# Redesigning a minibinder against a Clostridium acyltransferase

The target is an acyltransferase from Clostridium: MHRILEGITRCLRLVLKNVFLNKISGAYIVPERVRRVLYRLFGMKIGKARIKPNCFFEGNSLDKVKIMDGVFINYGCFFSCNADVTIGKNSTIGFQVCFCTSTHELGDEKQRAGKSIGTPIHIGTGVWIGARAIILPGVKIGHGAVIASGAIVSKDCLPNKVYAGVPAVIVKELK

The starting minibinder is: DDEEDEELKKEIDEDFDELEDLLVELKKEKKKGSPKAPKVLKKIQKKMKTIQEKINKLSDDGAEEYETLLFMMEIIVALVS

Folding the sequences together gives this model.
């Protein structure tokens, strides 16, 4: 009796956690301040940042997501949270950007996606990431860099450069 | 008057920032079964009353958004409590 009741209570908490994290907190009608509070209650380390609706966070908690003051994250971004994602102060993230921290070891022809591994992503200060860019596992983006819309970033980005394309390469210097 | 409303809105925003911190603290203290949790809840209730009093001083423009925000915070307090 007591163990069964505890099991039901734990399952209810888990259901409520998943619903609040990805369905309610991301809803269009939730004010930005309420969304920020909900994310903080799920463990996100977030300063005075703005996160638009419809973002999705993979995993059971947000304690691997660190978002500093002045960050703006547009709607529909995806966070693979099996390793840390850190976004430095005053960075601007376009809509539907994907932060992929997870990949797989290369398996044989029977199953190419082998053992799951995660490596962190670090976005520096003052970075501008264009809409629908994909940031691959382990990438560090230096301060003041600009990532063009639609770019696939597979390697670290130097500060104060514009990167574009698939794979992303330097296309412009910034002062 | 518009300048007075903008200063009051700044104060209300600061109060909401403090309320956010208190809500996170309440959840933390409740999770570990701390005897501090009732005291944190009392601070939350006082802060929400302060916010409501300041909202009441605003002109009609802008007050509705703050009323909605406060109401949603009250729901969150109930859920965390």
């Amino acid at each position: 009796m007591h163990r069964i009741l505890e099991g039901i209570t734990r399952c209810l908490r888990l259901v409520l956690k998943n619903v609040f994290l990805n369905k309610i907190s991301g809803a269009y009608i939730v004010p930005e301040r309420v969304r920020r509070v909900l994310y903080r209650l799920f463990g996100m380390k977030i300063g005075k940042a703005r996160i638009k609706p419809n973002c999705f966070f993979e995993g059971n908690s947000l304690d691997k997501v660190k978002i500093m003051d002045g960050v703006f994250i547009n709607y529909g971004c995806f966070f693979s949270c099996n390793a840390d994602v850190t976004i430095g102060k005053n960075s601007t993230i376009g809509f539907q950007v994907c932060f992929c921290t997870s990949t797989h070891e290369l398996g044989d022809e029977k199953q190419r996606a082998g053992k799951s591994i995660g490596t962190p992503i670090h976005i520096g200060t003052g970075v501008w990431i264009g809409a629908r860019a994909i940031i691959l596992p382990g990438v560090k983006i230096g301060h003041g860099a600009v990532i063009a819309s639609g770019a696939i970033v597979s390697k670290d980005c130097l500060p104060n450069k514009v990167y574009a394309g698939v794979p992303a390469v330097i296309v412009k210097e910034l002062k | 008057d518009d300048e007075e409303d903008e200063e009051l809105k700044k104060e209300i925003d600061e109060d909401f920032d403090e309320l956010e911190d208190l809500l996170v603290e309440l959840k933390k203290e409740k999770k570990k079964g701390s005897p501090k949790a009732p005291k944190v809840l009392k601070k939350i209730q006082k802060k929400m009353k302060t916010i409501q009093e300041k909202i009441n001083k605003l002109s009609d423009d802008g007050a509705e958004e703050y009323e909605t925000l406060l109401f949603m915070m009250e729901i969150i307090v109930a859920l965390v409590s």

All structures and binding effects described here are computed predictions, not measurements.

1. The first trial puts methionine in place of binder Glu20, which forms salt bridges with target Arg33, Arg36 and Arg40 and rests against Val37. Should this substitution be made, recognition of the target is predicted to deteriorate sharply. No reliable bound arrangement emerges, perhaps because a nonpolar side chain sits poorly among three arginines. The starting sequence remains the working design.

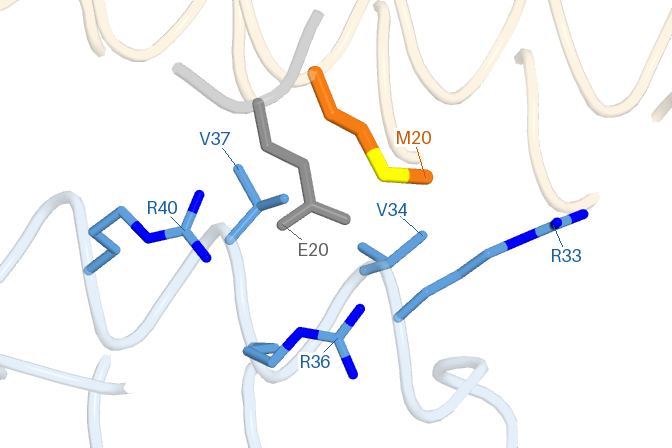
Methionine (orange) in place of Glu20 (gray), with target Arg33, Arg36, Val37 and Arg40 (blue). These views use one predicted model apiece and draw its polar contacts as dashes; the text counts only contacts that most of the models share.

2. The binder takes glutamate in place of Asp13, valine in place of Glu20 and phenylalanine in place of Ile76. Asp13 pairs with target Arg33, Glu20 with all three arginines, and Ile76 touches target Leu38. The combination greatly weakens predicted binding. The complex is too uncertain to interpret, though a nonpolar side chain at position 20 is again a suspect.

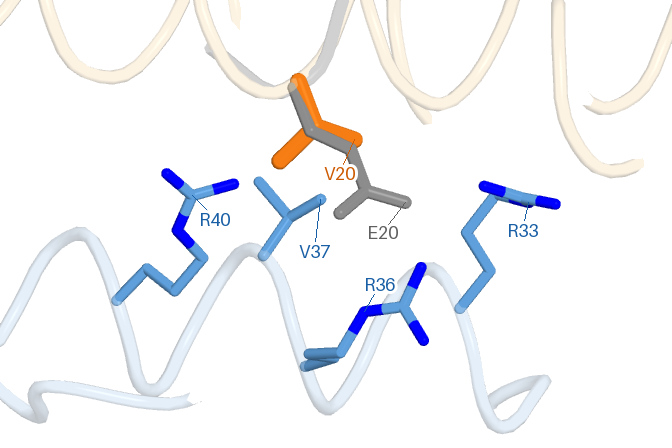
Valine in place of Glu20, laid onto the earlier design's pose, with target Arg33, Arg36, Val37 and Arg40.

3. This trial tries tyrosine in place of binder Phe16, glutamate in place of Lys27 and tyrosine in place of Leu79. Phe16 lies against target Arg33, Lys27 touches target Leu41 and hydrogen-bonds to its backbone, and Leu79 grazes target Phe20. Binding drops, per the model. The binder cannot be placed with confidence, and no single substitution can be blamed.

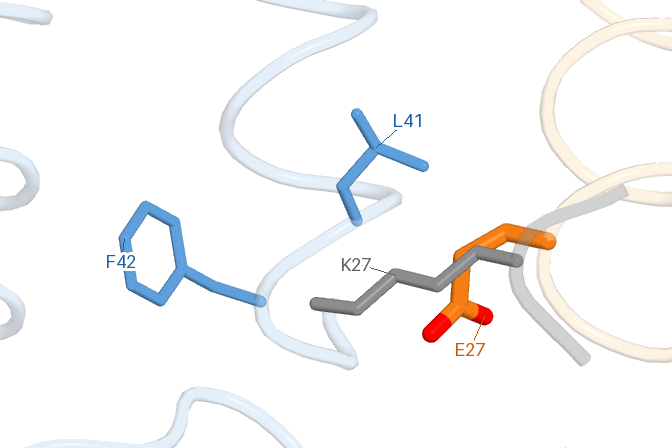
Glutamate in place of Lys27, with target Leu41 and Phe42.

4. Next come methionine in place of binder Phe16, asparagine in place of Asp17 and phenylalanine in place of Leu23. Phe16 meets target Arg33, Asp17 bridges target Arg33, Arg36 and Lys48, and Leu23 brushes target Val37 and Leu41. When introduced together, these substitutions severely impair modelled binding. No dependable complex results. Removing a negative charge beside three basic residues plausibly contributes.

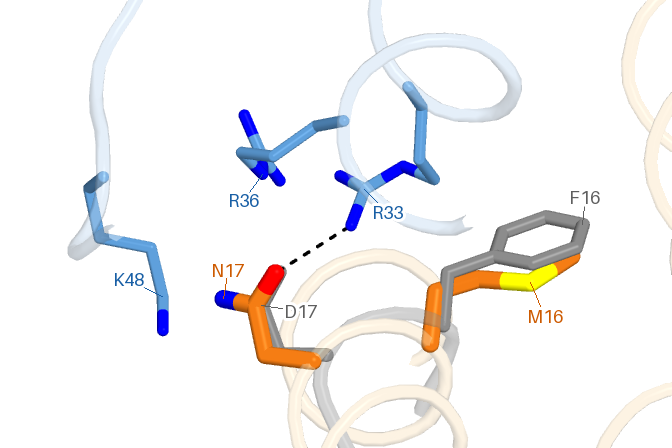
Asparagine in place of Asp17 and methionine in place of Phe16, with target Arg33, Arg36 and Lys48.

5. Phenylalanine in place of binder Leu23, which lightly touches target Val37 and Leu41, is now tested alone. The predicted outcome is a loss of affinity. The binding geometry is uncertain, but the ring may be too bulky here. The larger loss in trial 4 suggests that its other substitutions added harm.

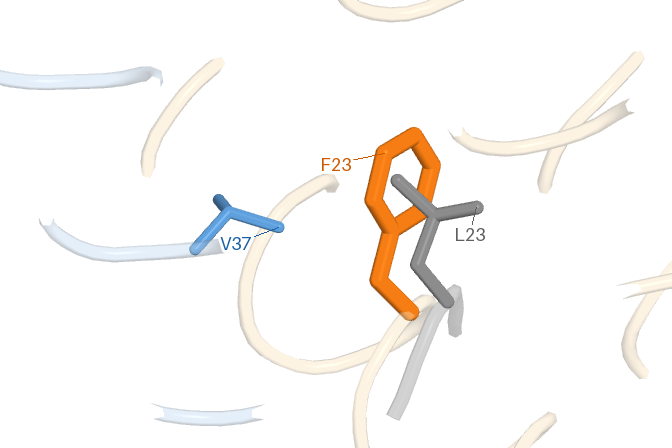
Phenylalanine in place of Leu23, with target Val37.

6. The binder's third helix receives glutamate in place of Leu69, which lies against target Pro31 and Arg33. Should this change be made, recognition is expected to improve. Glu69 keeps both contacts and adds a salt bridge to Arg33, while binder Glu20 loses its hold on that arginine. Glutamate probably suits this spot because its methylene groups preserve packing while its tip complements the charge. This becomes the working design.

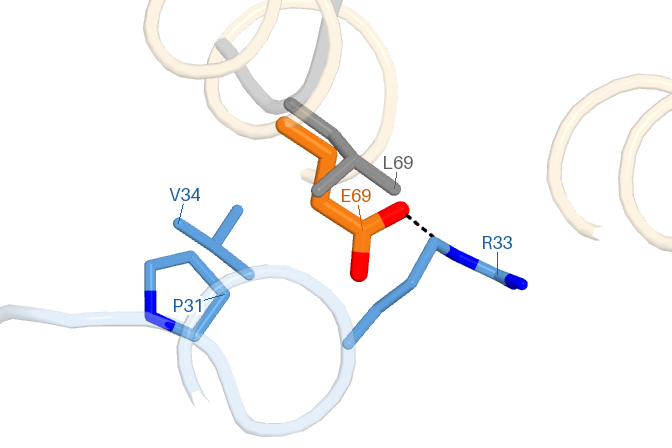
Glutamate in place of Leu69, with target Pro31, Arg33 and Val34.

7. The binder takes glutamine in place of Asp13, methionine in place of Glu69 and tryptophan in place of Met73. Both acids pair with target Arg33, and Met73 covers target Arg33, Val34 and Val37. The set greatly weakens predicted binding. No trustworthy arrangement is found; the loss of two charges, crowding by tryptophan, or both could be responsible.

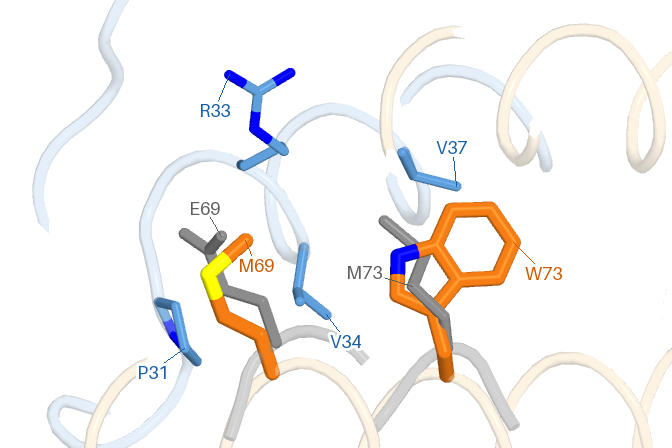
Methionine in place of Glu69 and tryptophan in place of Met73, with target Pro31, Arg33, Val34 and Val37.

8. This trial tries histidine in place of binder Asp13 and asparagine in place of Phe16, which engage target Arg33 through charge and packing respectively. Binding falls, according to the model. The new contacts cannot be read reliably, but Arg33 is probably less well accommodated without the acid and the ring.

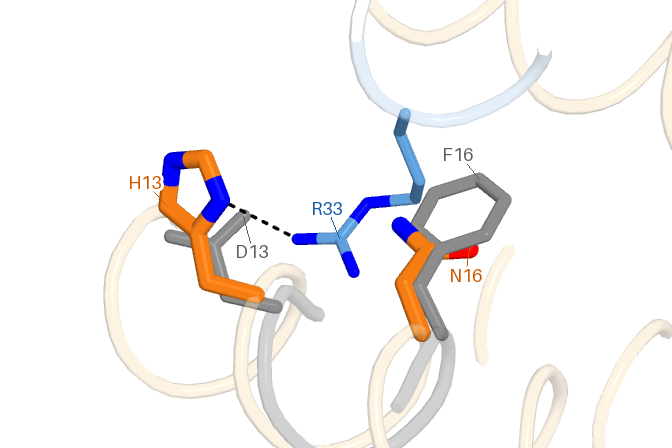
Histidine in place of Asp13 and asparagine in place of Phe16, with target Arg33.

9. Glutamate in place of binder Asp17 lengthens the acid that bridges target Arg33, Arg36 and Lys48. When introduced, it has essentially no effect on predicted binding. Glu17 pairs only with Lys48 and also leans against it, so retaining the charge may matter more than its exact partners. The working design keeps Asp17.

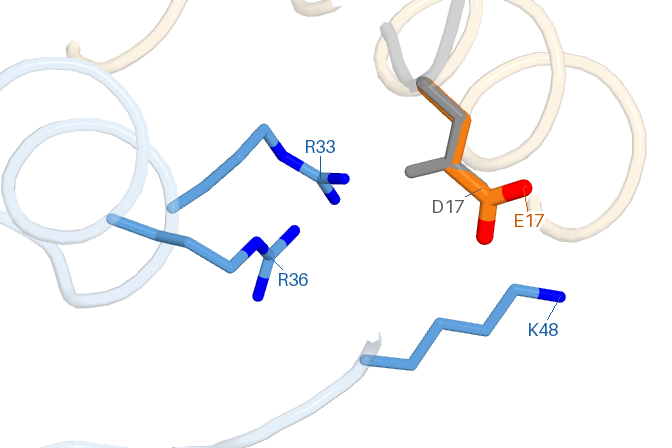
Glutamate in place of Asp17, with target Arg33, Arg36 and Lys48.

10. Glutamate in place of binder Asp17 returns, with leucine in place of Phe16 and histidine in place of Val24. Asp17 has the same three partners, while Phe16 and Val24 rest on target Arg33 and Arg40 respectively. The predicted outcome is lower affinity. Leu16 and His24 keep those contacts, and Glu17 pairs only with target Lys48. Binder Ile76 gains target Val37, but Asp21 loses its bridge to target Arg40 and Met73 leaves target Arg33. Since Glu17 alone is neutral, the other substitutions, or the combination, likely carry the cost.

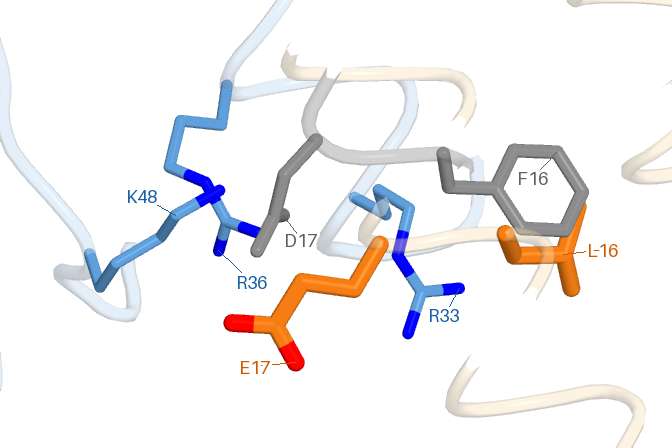
Glutamate in place of Asp17 and leucine in place of Phe16, with target Arg33, Arg36 and Lys48.

11. Next are glycine in place of binder Lys27, which touches and hydrogen-bonds to target Leu41, and proline in place of Glu64, which has no lasting target contact. Should both be made, recognition is predicted to improve. Gly27 only grazes Leu41, and Pro64 stays off the interface. Binder Leu23 settles against target Val37 and Glu20 against target Arg36, which loses its bridge to binder Asp17. These contacts do not clearly explain the gain. Both substitutions enter the working design.

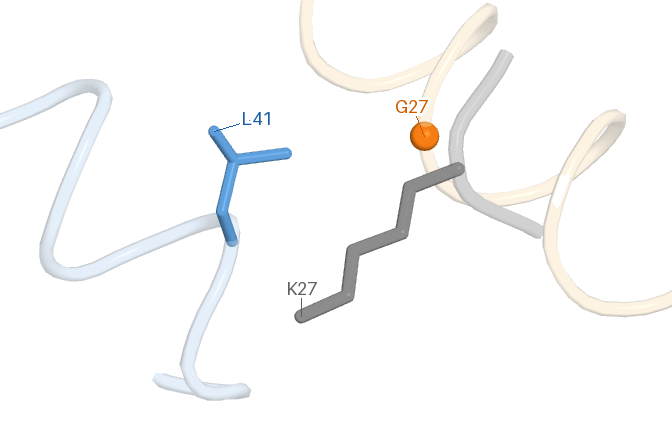
Glycine in place of Lys27, with target Leu41.

12. The binder takes phenylalanine in place of Met72, which touches target Pro31 and Val34. This substitution improves predicted binding. Phe72 keeps both contacts and reaches Ile29 and Val30 in the target's loop, so the broad ring likely covers this nonpolar patch more fully. It is carried forward.

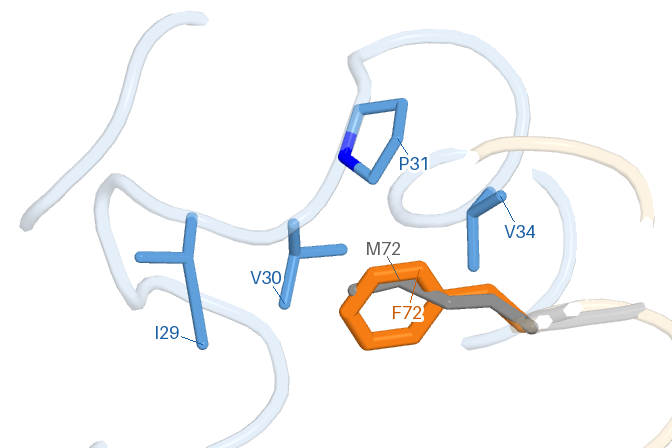
Phenylalanine in place of Met72, with target Ile29, Val30, Pro31 and Val34.

13. This trial tries valine in place of binder Ile76, now resting on target Val37 and Leu38. Binding holds about steady, per the model. Val76 only skims target Val34, Val37, Leu38 and Leu41, suggesting that close packing here contributes little. Ile76 stays.

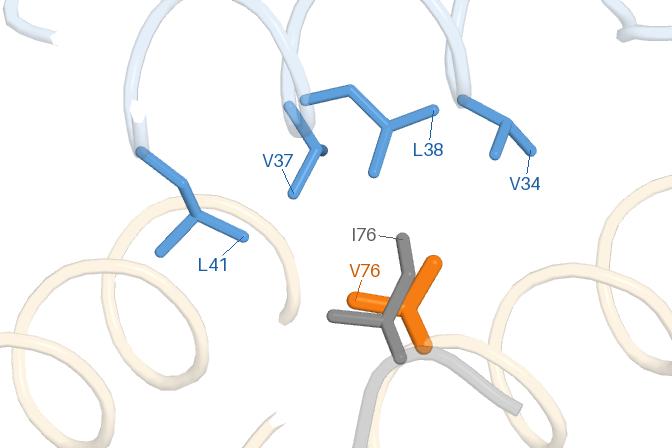
Valine in place of Ile76, with target Val34, Val37, Leu38 and Leu41.

14. The binder receives aspartate in place of Glu20, glutamate in place of Asp21 and leucine in place of Ile76. Glu20 bridges target Arg36 and Arg40 and touches Val37, Asp21 pairs with target Arg40, and Ile76 meets target Val37 and Leu38. When introduced together, these changes severely impair modelled binding. Asp20 keeps Arg36 and Val37, Glu21 has no stable partner, and Leu76 adds target Leu41. Neither acid now holds Arg40, a plausible cause: even with charge preserved, reach can matter.

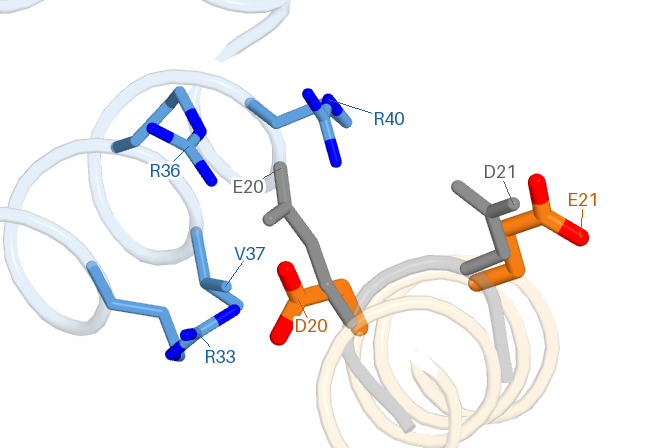
Aspartate in place of Glu20 and glutamate in place of Asp21, with target Arg33, Arg36, Val37 and Arg40.

15. Next come glycine in place of binder Glu20, isoleucine in place of Leu23 and alanine in place of Lys49. Glu20 engages target Arg36, Val37 and Arg40, Leu23 touches target Val37, and Lys49, in the second helix, makes no steady contact. The predicted outcome is a gain of affinity. Gly20 hardly meets the target and Ala49 stays clear, but Ile23 contacts target Val37 and Leu41. Binder Val80 also reaches Leu41 and Asp17 regains Arg36, while Ile76 loses Val37. Better nonpolar packing may outweigh the lost salt bridges, though no substitution is isolated. All three join the working design.

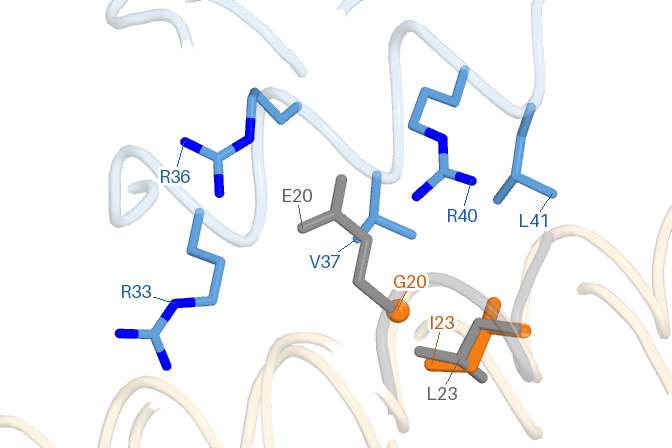
Glycine in place of Glu20 and isoleucine in place of Leu23, with target Arg36, Val37, Arg40 and Leu41.

16. Glutamate in place of binder Asp17 is paired with glutamine in place of Lys43. Asp17 bridges target Arg33, Arg36 and Lys48; Lys43 has no consistent target partner. Should both be made, recognition is expected to continue about unaltered. Glu17 pairs with both arginines and rests against Lys48, while Gln43 stays off the interface. Either acid seems to serve at position 17, and neither substitution is kept.

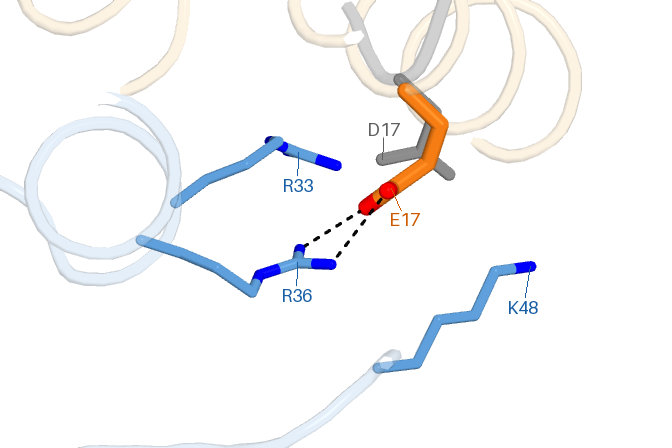
Glutamate in place of Asp17, with target Arg33, Arg36 and Lys48.

17. The binder takes arginine in place of Gly20, which grazes target Val37 and Arg40, and tryptophan in place of Met73, which covers target Arg33, Val34 and Val37. The pair greatly weakens predicted binding. No convincing complex forms. Arg20 may be repelled by the target's arginines, and tryptophan, also present in trial 7, may be too large.

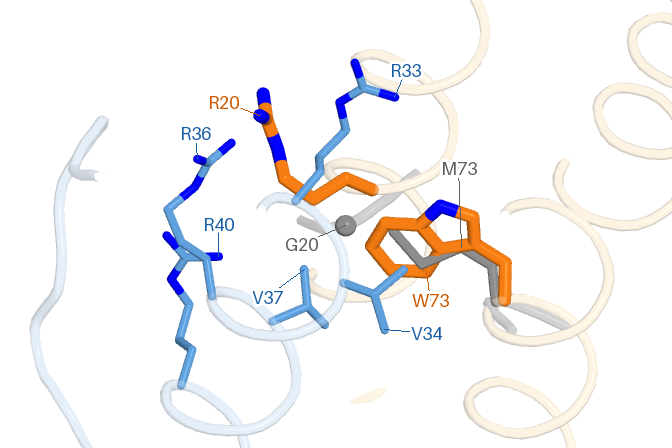
Tryptophan in place of Met73 and arginine in place of Gly20, with target Arg33, Val34, Arg36, Val37 and Arg40.

The best design overall comes from trial 15 and is predicted to bind far better than the start. It carries Gly20, Ile23, Gly27, Ala49, Pro64, Glu69 and Phe72: DDEEDEELKKEIDEDFDELGDLIVELGKEKKKGSPKAPKVLKKIQKKMATIQEKINKLSDDGAPEYETELFFMEIIVALVS

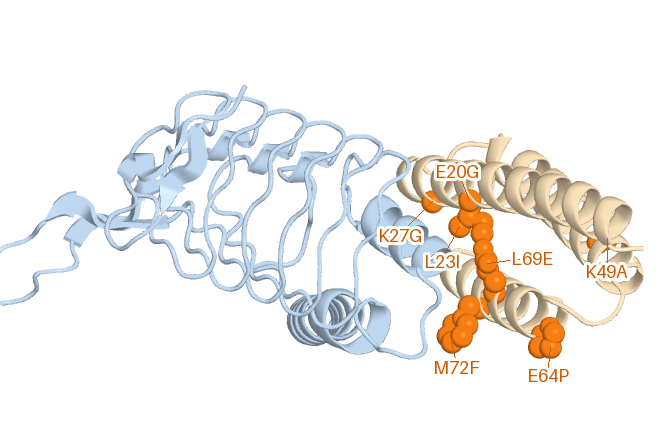
The final complex, with the target pale blue, the binder pale orange and side chains that differ from the start as orange spheres.

Against this target, the predictions favor acids facing the basic patch. Binder Asp13 and Glu69 pair with target Arg33, Asp21 with target Arg40, and either acid at position 17 faces target Arg33, Arg36 and Lys48. Binder Phe16 and Val24 add packing against Arg33 and Arg40.

They also favor nonpolar side chains over the neighboring surface: an aromatic ring at binder position 72 for target Ile29, Val30, Pro31 and Val34, methionine at 73 for target Arg33, Val34 and Val37, and isoleucine at 23 for target Val37 and Leu41. Binder Ile76, Leu79 and Val80 meet target Leu38, Phe20 and Leu41 respectively, with valine tolerated at 76.

The predictions argue against methionine at binder position 20, where glutamate or glycine is accommodated, and against phenylalanine at 23. With less certainty, since these changes came in groups, they discourage valine or arginine at 20, tryptophan at 73, removing the charges at 13, 17 or 69, and leaving target Arg40 without an acidic partner.